A helical tyrosine, with a proline and glutamates nearby, was the most distinctive residue of the site this nanobody addressed on a bacterial TfoX/Sxy family protein. All structures and binding effects here were computed, and would need experiments to confirm them.

Target: MLKDLKSLGPQAIAWLNSLGIYSEADLRALGPVAAYRQLKLAYPDRVTRNALWSLAGALAGVDWRALPPEYKAELLAELEQG

Starting nanobody: QVQLQESGGGLVQPGSSLRLSCAASGFTKDLDRMHWVRQAPGKGPEWVSSIFEKFGLTNYATSVKGRFSISRDNPSKTLYLQMNSLRPEDSAVYYCAASTGYGSPYRVDNFDYRGQGTQVTVSS

In silico complex, binder last:
């Protein structure tokens, strides 16, 4: 269940559910960058870069504020590739 | 070419511990991201744990968090999974995997390398 990912709040879960992403497995199959892209396309005025960090933190099992800077850089590079 | 070989599986009783090992050989200097995946009979593969050594990150599926511990001996590139408080639902073939490219770091069908697996059976 998405709520089992402790860093995801109710708003993020509702947004993911609206895109057909209901489970931890669904989210892990996409990864943080692809999930962020879908959210940004669906909610361009509400979704900010912080959503990327929150998704990455949830999937990495850390608070997004504790994400290593080098990992953030890798995520941004992946985002720019697409 | 990287080759991965798992070992350490077996038949144990509930509550037991096991330690799985994964030996890596070939061009291993770029192996930053290593993973454990398991597959029970009649089920799809399930991600268990990952270690991103470059970033100092470890993570676990919620079903095993607090019971399993992933680690790596960096000189040998040997990956370990310490499994404590084993339950019958942990029974599966456990695979060691590695990834080097873009895409989801947790997607079980996106790993560049995977071993042949080691059987873990937890039965009373």
């Amino acid at each position: 269940m998405l709520k089992d990912l402790k860093s995801l709040g109710p708003q993020a879960i509702a947004w993911l559910n609206s895109l057909g992403i209901y489970s931890e497995a669904d989210l892990r199959a996409l990864g943080p960058v692809a999930a962020y892209r879908q959210l940004k396309l669906a909610y361009p005025d509400r979704v900010t870069r912080n959503a990327l960090w929150s998704l990455a933190g949830a999937l990495a099992g850390v608070d997004w504020r504790a994400l290593p800077p080098e990992y953030k850089a890798e995520l941004l590079a992946e985002l720019e590739q697409g | 070419q990287v080759q991965l070989q798992e070992s350490g599986g077996g038949l144990v009783q509930p509550g037991s511990s096991l330690r799985l090992s994964c030996a890596a050989s070939g061009f291993t200097k770029d192996l930053d991201r290593m993973h454990w995946v398991r597959q029970a009979p009649g089920k799809g593969p399930e991600w268990v744990s990952s270690i991103f050594e470059k970033f100092g990150l470890t993570n676990y599926a919620t079903s095993v968090k607090g019971r399993f511990s992933i680690s790596r001996d960096n000189p040998s590139k040997t990956l370990y999974l310490q499994m404590n408080s084993l339950r019958p639902e942990d029974s599966a073939v456990y695979y060691c995997a590695a990834s080097t490219g873009y895409g989801s770091p947790y997607r079980v069908d996106n790993f560049d390398y995977r071993g042949q697996g080691t059987q873990v059976t937890v039965s009373s």

Numbering runs sequentially along each chain, not by an antibody scheme. Initially, the binder's CDR2 lay against target L59, A60, P68 and that tyrosine, Y71, while CDR3 covered R28 and A29.

The first step, Y106->R in CDR3, was predicted to impair binding. The tyrosine had rested against target R28 and L59, whereas the variant could not be placed reliably. A positive charge beside R28 may have been repelled.

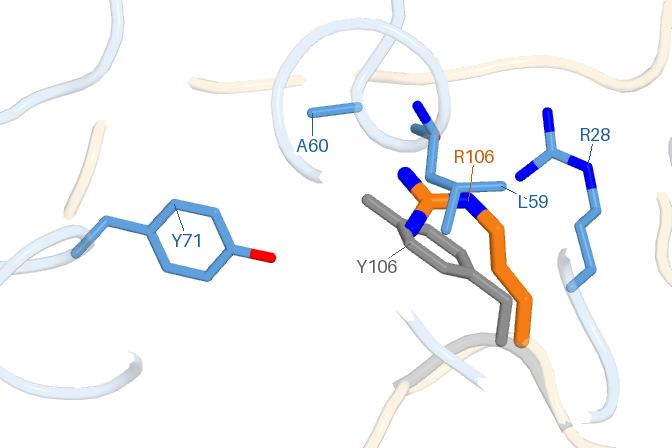
Y106->R near target R28 and L59, with the old side chain gray, the new one orange and target residues blue. Dashes in these pictures mark polar contacts in a single prediction; the description keeps to bonds found in a majority of the models.

With N59->Y, G103->Q and S104->K together, the modelled interface deteriorated. Binder N59, in CDR2, had hydrogen-bonded to the backbone of target L59, while the CDR3 residues only grazed the surface. No dependable pose emerged, and no single mutation could be blamed.

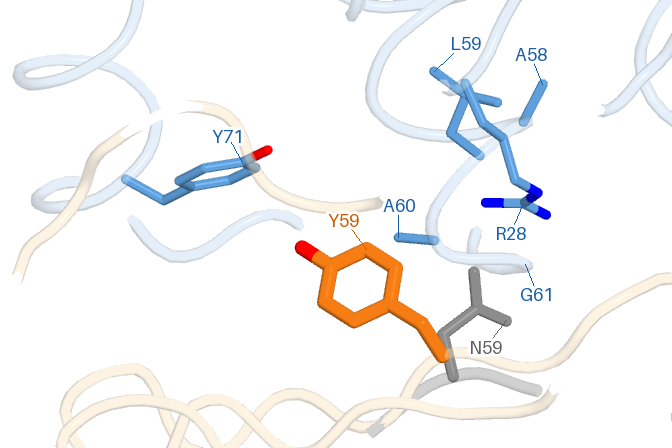
N59->Y near target R28, L59 and A60.

Combining R33->Y, F52->P and S104->M gave a predicted loss. This removed the CDR1 arginine paired with target E74 and the CDR2 ring against Y71. Proline might also have distorted the loop, but the new geometry was uncertain.

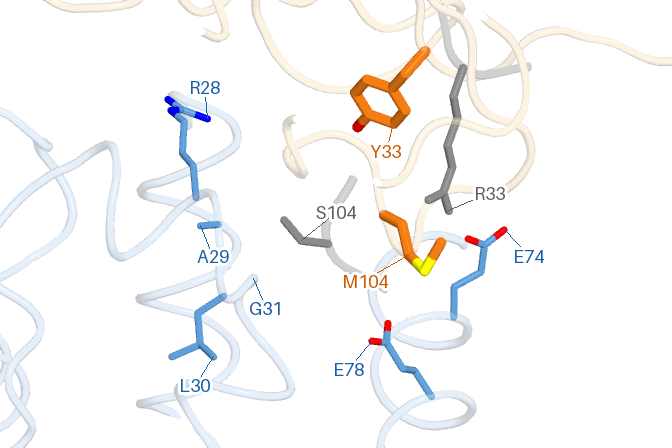
S104->M and R33->Y with target L30, G31, E74 and E78.

The L57->N variant was predicted to bind more weakly. This CDR2 leucine had touched target P68. The variant's placement was unclear, but a polar amide plausibly suited that nonpolar surface less well.

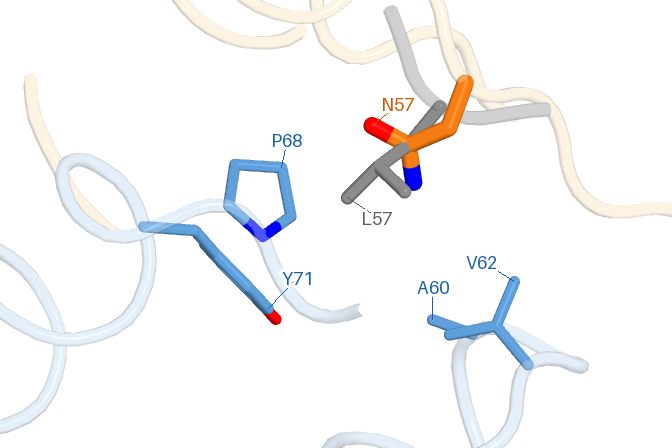
L57->N near target A60, V62, P68 and Y71.

Next came F55->D, L57->I and R107->H, a predicted loss. Binder F55 had spanned target P68, E70, Y71 and E74, with L57 on P68 and R107 on A29. Aspartate among glutamates was a reasonable suspect, though it was not isolated and no trustworthy pose resulted.

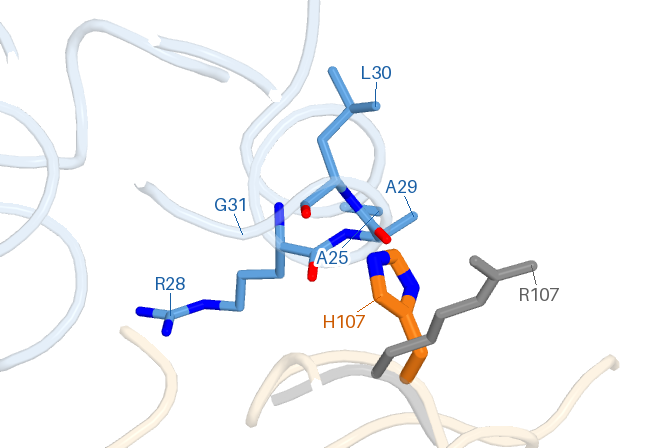
R107->H near target R28 and A29, with the variant overlaid on the earlier pose.

After F55->Y, Y102->K and P105->N, the modelled interface improved, and this design replaced the start as the incumbent. Y55 kept the ring's contacts and added a hydrogen bond to target E74. K102 and N105 only skimmed the target, but elsewhere in CDR3, S104 settled against target P32 and Y106 made a backbone-to-backbone hydrogen bond with R28. The credit could not be divided among the mutations.

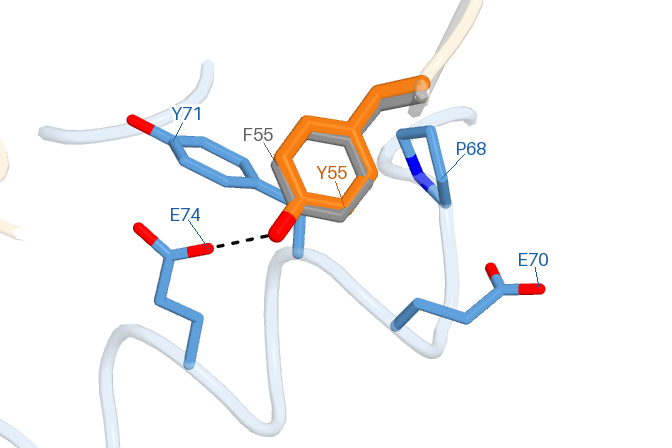
F55->Y with target P68, E70, Y71 and E74.

L57->W brought a large predicted gain and was carried forward. In the incumbent, leucine had touched target A60 and Y71; tryptophan also reached V62, L67 and P68. Its broad indole probably covered this hydrophobic patch more completely. Binder F52 now met A60 and K54 formed a salt bridge with E70, while R33 lost its bridge to E74.

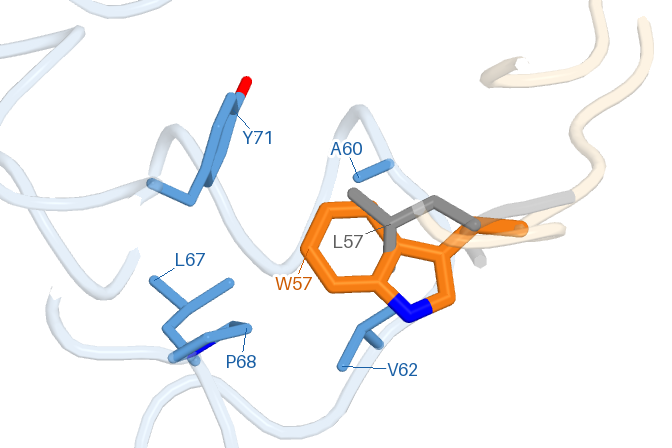
L57->W with target A60, V62, L67, P68 and Y71.

With W57->I, the design was predicted to bind far more weakly. Isoleucine retained only target P68 and Y71, and the return of binder R33's salt bridge did not compensate. Hydrophobic character without the reach was apparently insufficient.

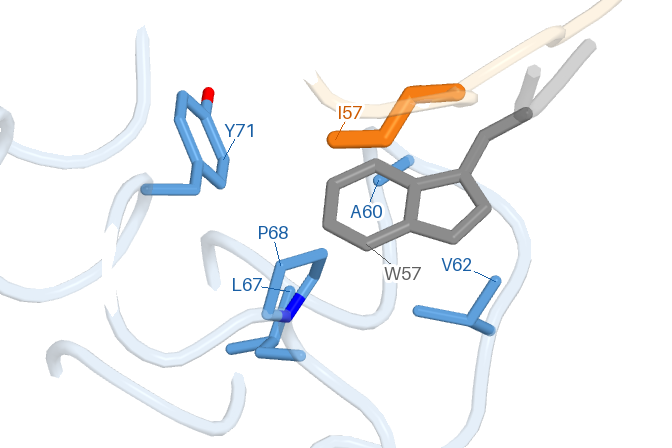
W57->I with target A60, V62, L67, P68 and Y71.

Y106->F was predicted to impair binding severely. Phenylalanine preserved the packing and backbone bond with target R28 but lost the hydrogen bond to the backbone of L59. Since the side chains differ only by a hydroxyl, that bond was the likely cause.

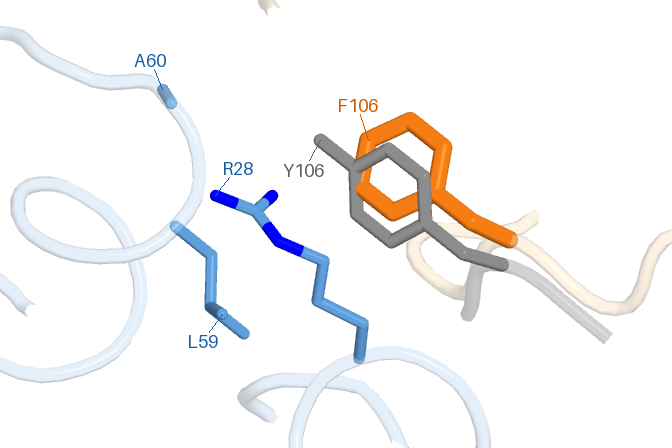
Y106->F beside target R28, L59 and A60.

At the next step, S104->M, the modelled interface deteriorated sharply. Serine had touched target P32 and hydrogen-bonded to E78 through both backbone and side chain. Methionine added contact with A60 and Y71 but gave up those bonds, and binder Y106 lost its bond to L59. Extra nonpolar contact seemed a poor trade for this polar network.

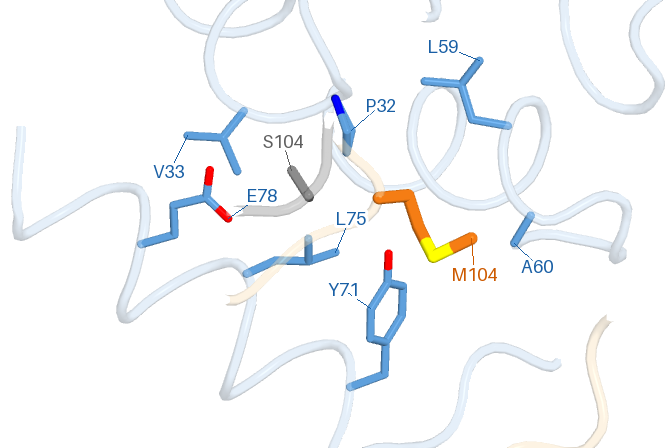
S104->M with target P32, A60, Y71 and E78.

Y106->L produced a large predicted loss. Like phenylalanine, leucine held on to target R28 but could not bond to the L59 backbone, again suggesting a role for the hydroxyl.

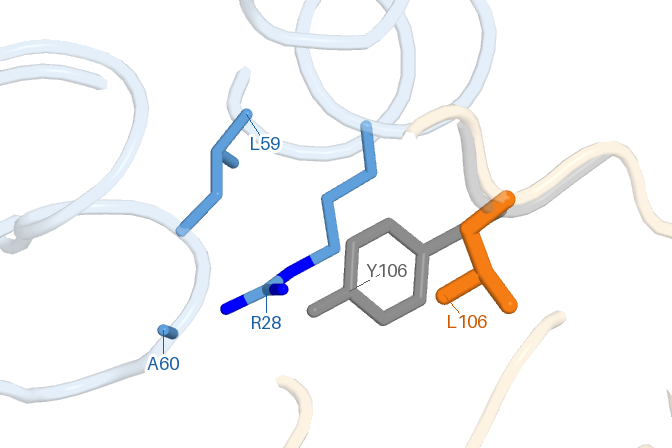
Y106->L beside target R28, L59 and A60.

The Y106->H variant was predicted to bind more weakly. The pose shifted, and histidine found no stable contact to replace those with target R28 and L59. Although it can hydrogen-bond, it may have been too short to stand in for tyrosine.

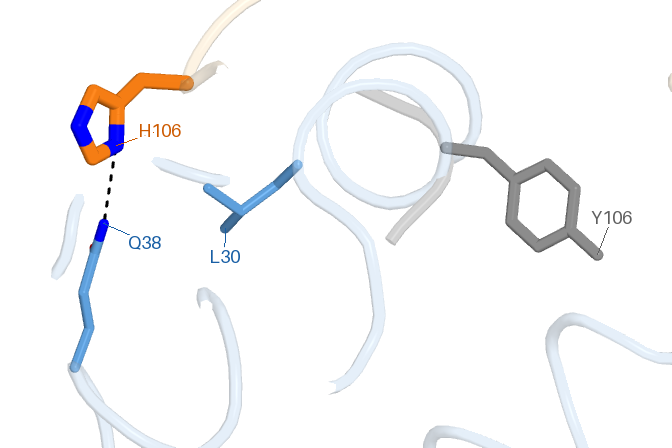
Y106->H with target L30 and Q38, the old binder overlaid on the new pose.

R107->M, in CDR3, was predicted to impair binding. Either side chain lay against target A29. Binder K102 and N105 gained contacts, while Y55 lost its hydrogen bond to E74 and K54 its packing against E70. These mixed changes offered no clear explanation.

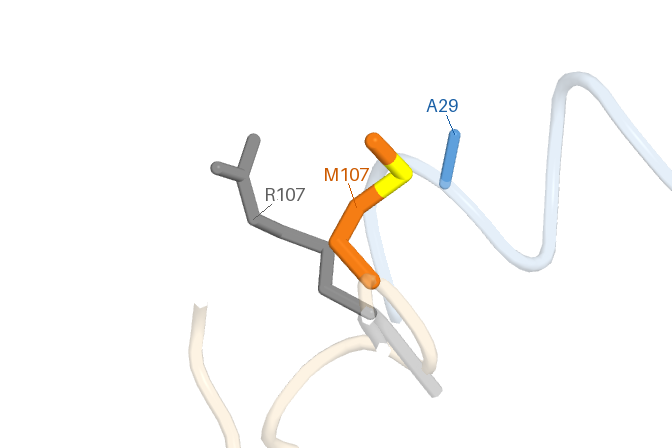
R107->M beside target A29.

With N59->F, the modelled interface deteriorated greatly. In the incumbent, asparagine had hydrogen-bonded to the backbone of target A60. Phenylalanine touched R28, L59 and A60 but could not make that bond. Its bulk may also have disturbed its neighbours, as binder F52 left A60 and W57 left V62.

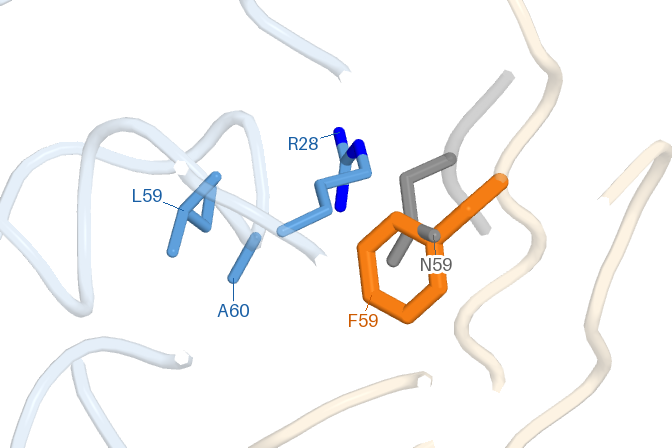
N59->F near target R28, L59 and A60.

G103->Y was predicted to improve binding and joined the incumbent. Like glycine, the tyrosine only brushed target E78, so direct contact did not explain the result. Binder Y106 gained a hydrogen bond to R28 while Y55 lost its bond to E74, so the effect may have come through loop shape.

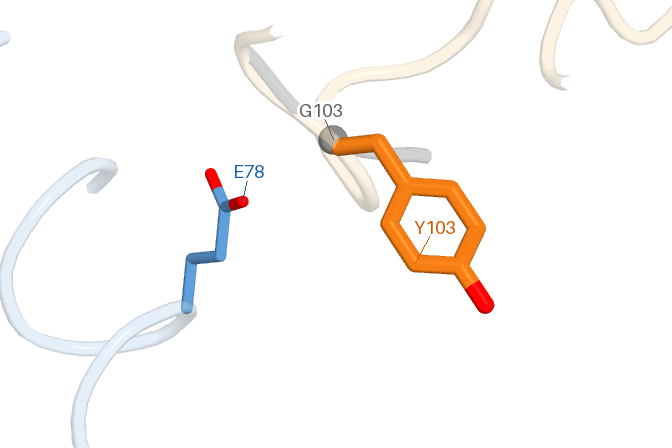
G103->Y near target E78.

Together, Y55->F, W57->I and K102->F gave a predicted loss. F102 made new contact with target Y71, E74, L75 and E78. However, binder position 55 lost a hydrogen bond to the Y71 backbone, position 57 no longer reached V62, and K54 lost its salt bridge to E70. Any benefit from F102 could not be separated from these changes.

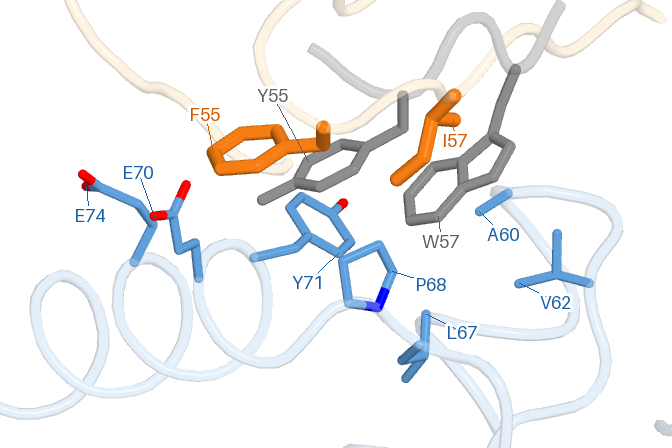
W57->I and Y55->F with target V62, P68, E70, Y71 and E74.

W57->I alone, now on the incumbent carrying Y103, was predicted to impair binding strongly. Isoleucine kept target P68 and Y71 but let go of A60 and V62, supporting the idea that this patch called for a large ring.

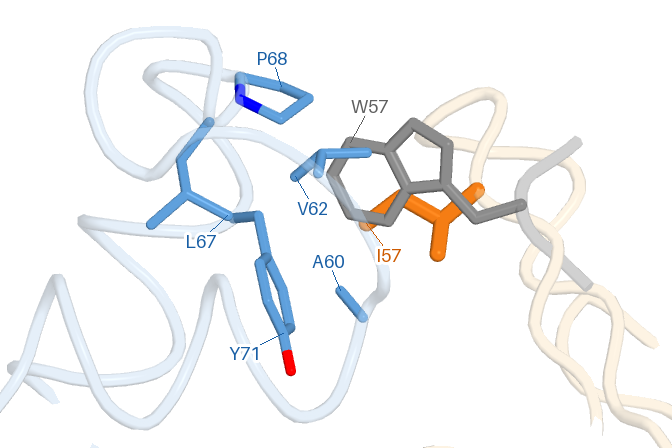
W57->I near target A60, V62, P68 and Y71.

The best design overall carried F55->Y, L57->W, Y102->K, G103->Y and P105->N, and was predicted to bind far more tightly than the start.

Final nanobody: QVQLQESGGGLVQPGSSLRLSCAASGFTKDLDRMHWVRQAPGKGPEWVSSIFEKYGWTNYATSVKGRFSISRDNPSKTLYLQMNSLRPEDSAVYYCAASTGKYSNYRVDNFDYRGQGTQVTVSS

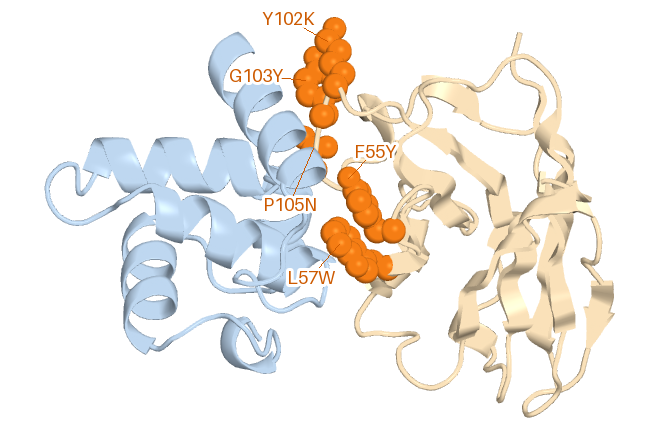
The final complex, with the target pale blue, the binder pale orange and side chains that differ from the start as orange spheres.

Against this target, the predictions favored a broad aromatic at binder position 57, with tryptophan covering target A60, V62, P68 and Y71. They also favored specific hydrogen-bonding residues: binder N59 on the backbone of target L59 and A60, S104 on E78, and Y106 linking R28 to the L59 backbone. Tyrosine was preferred to glycine at 103 and arginine to methionine at 107, for less obvious reasons, while Y55, K102 and N105 were supported only as a group. The changes to avoid were smaller or polar residues at 57, replacements for tyrosine at 106, and bulky hydrophobic side chains at 59 or 104 that added contact at the expense of hydrogen bonds.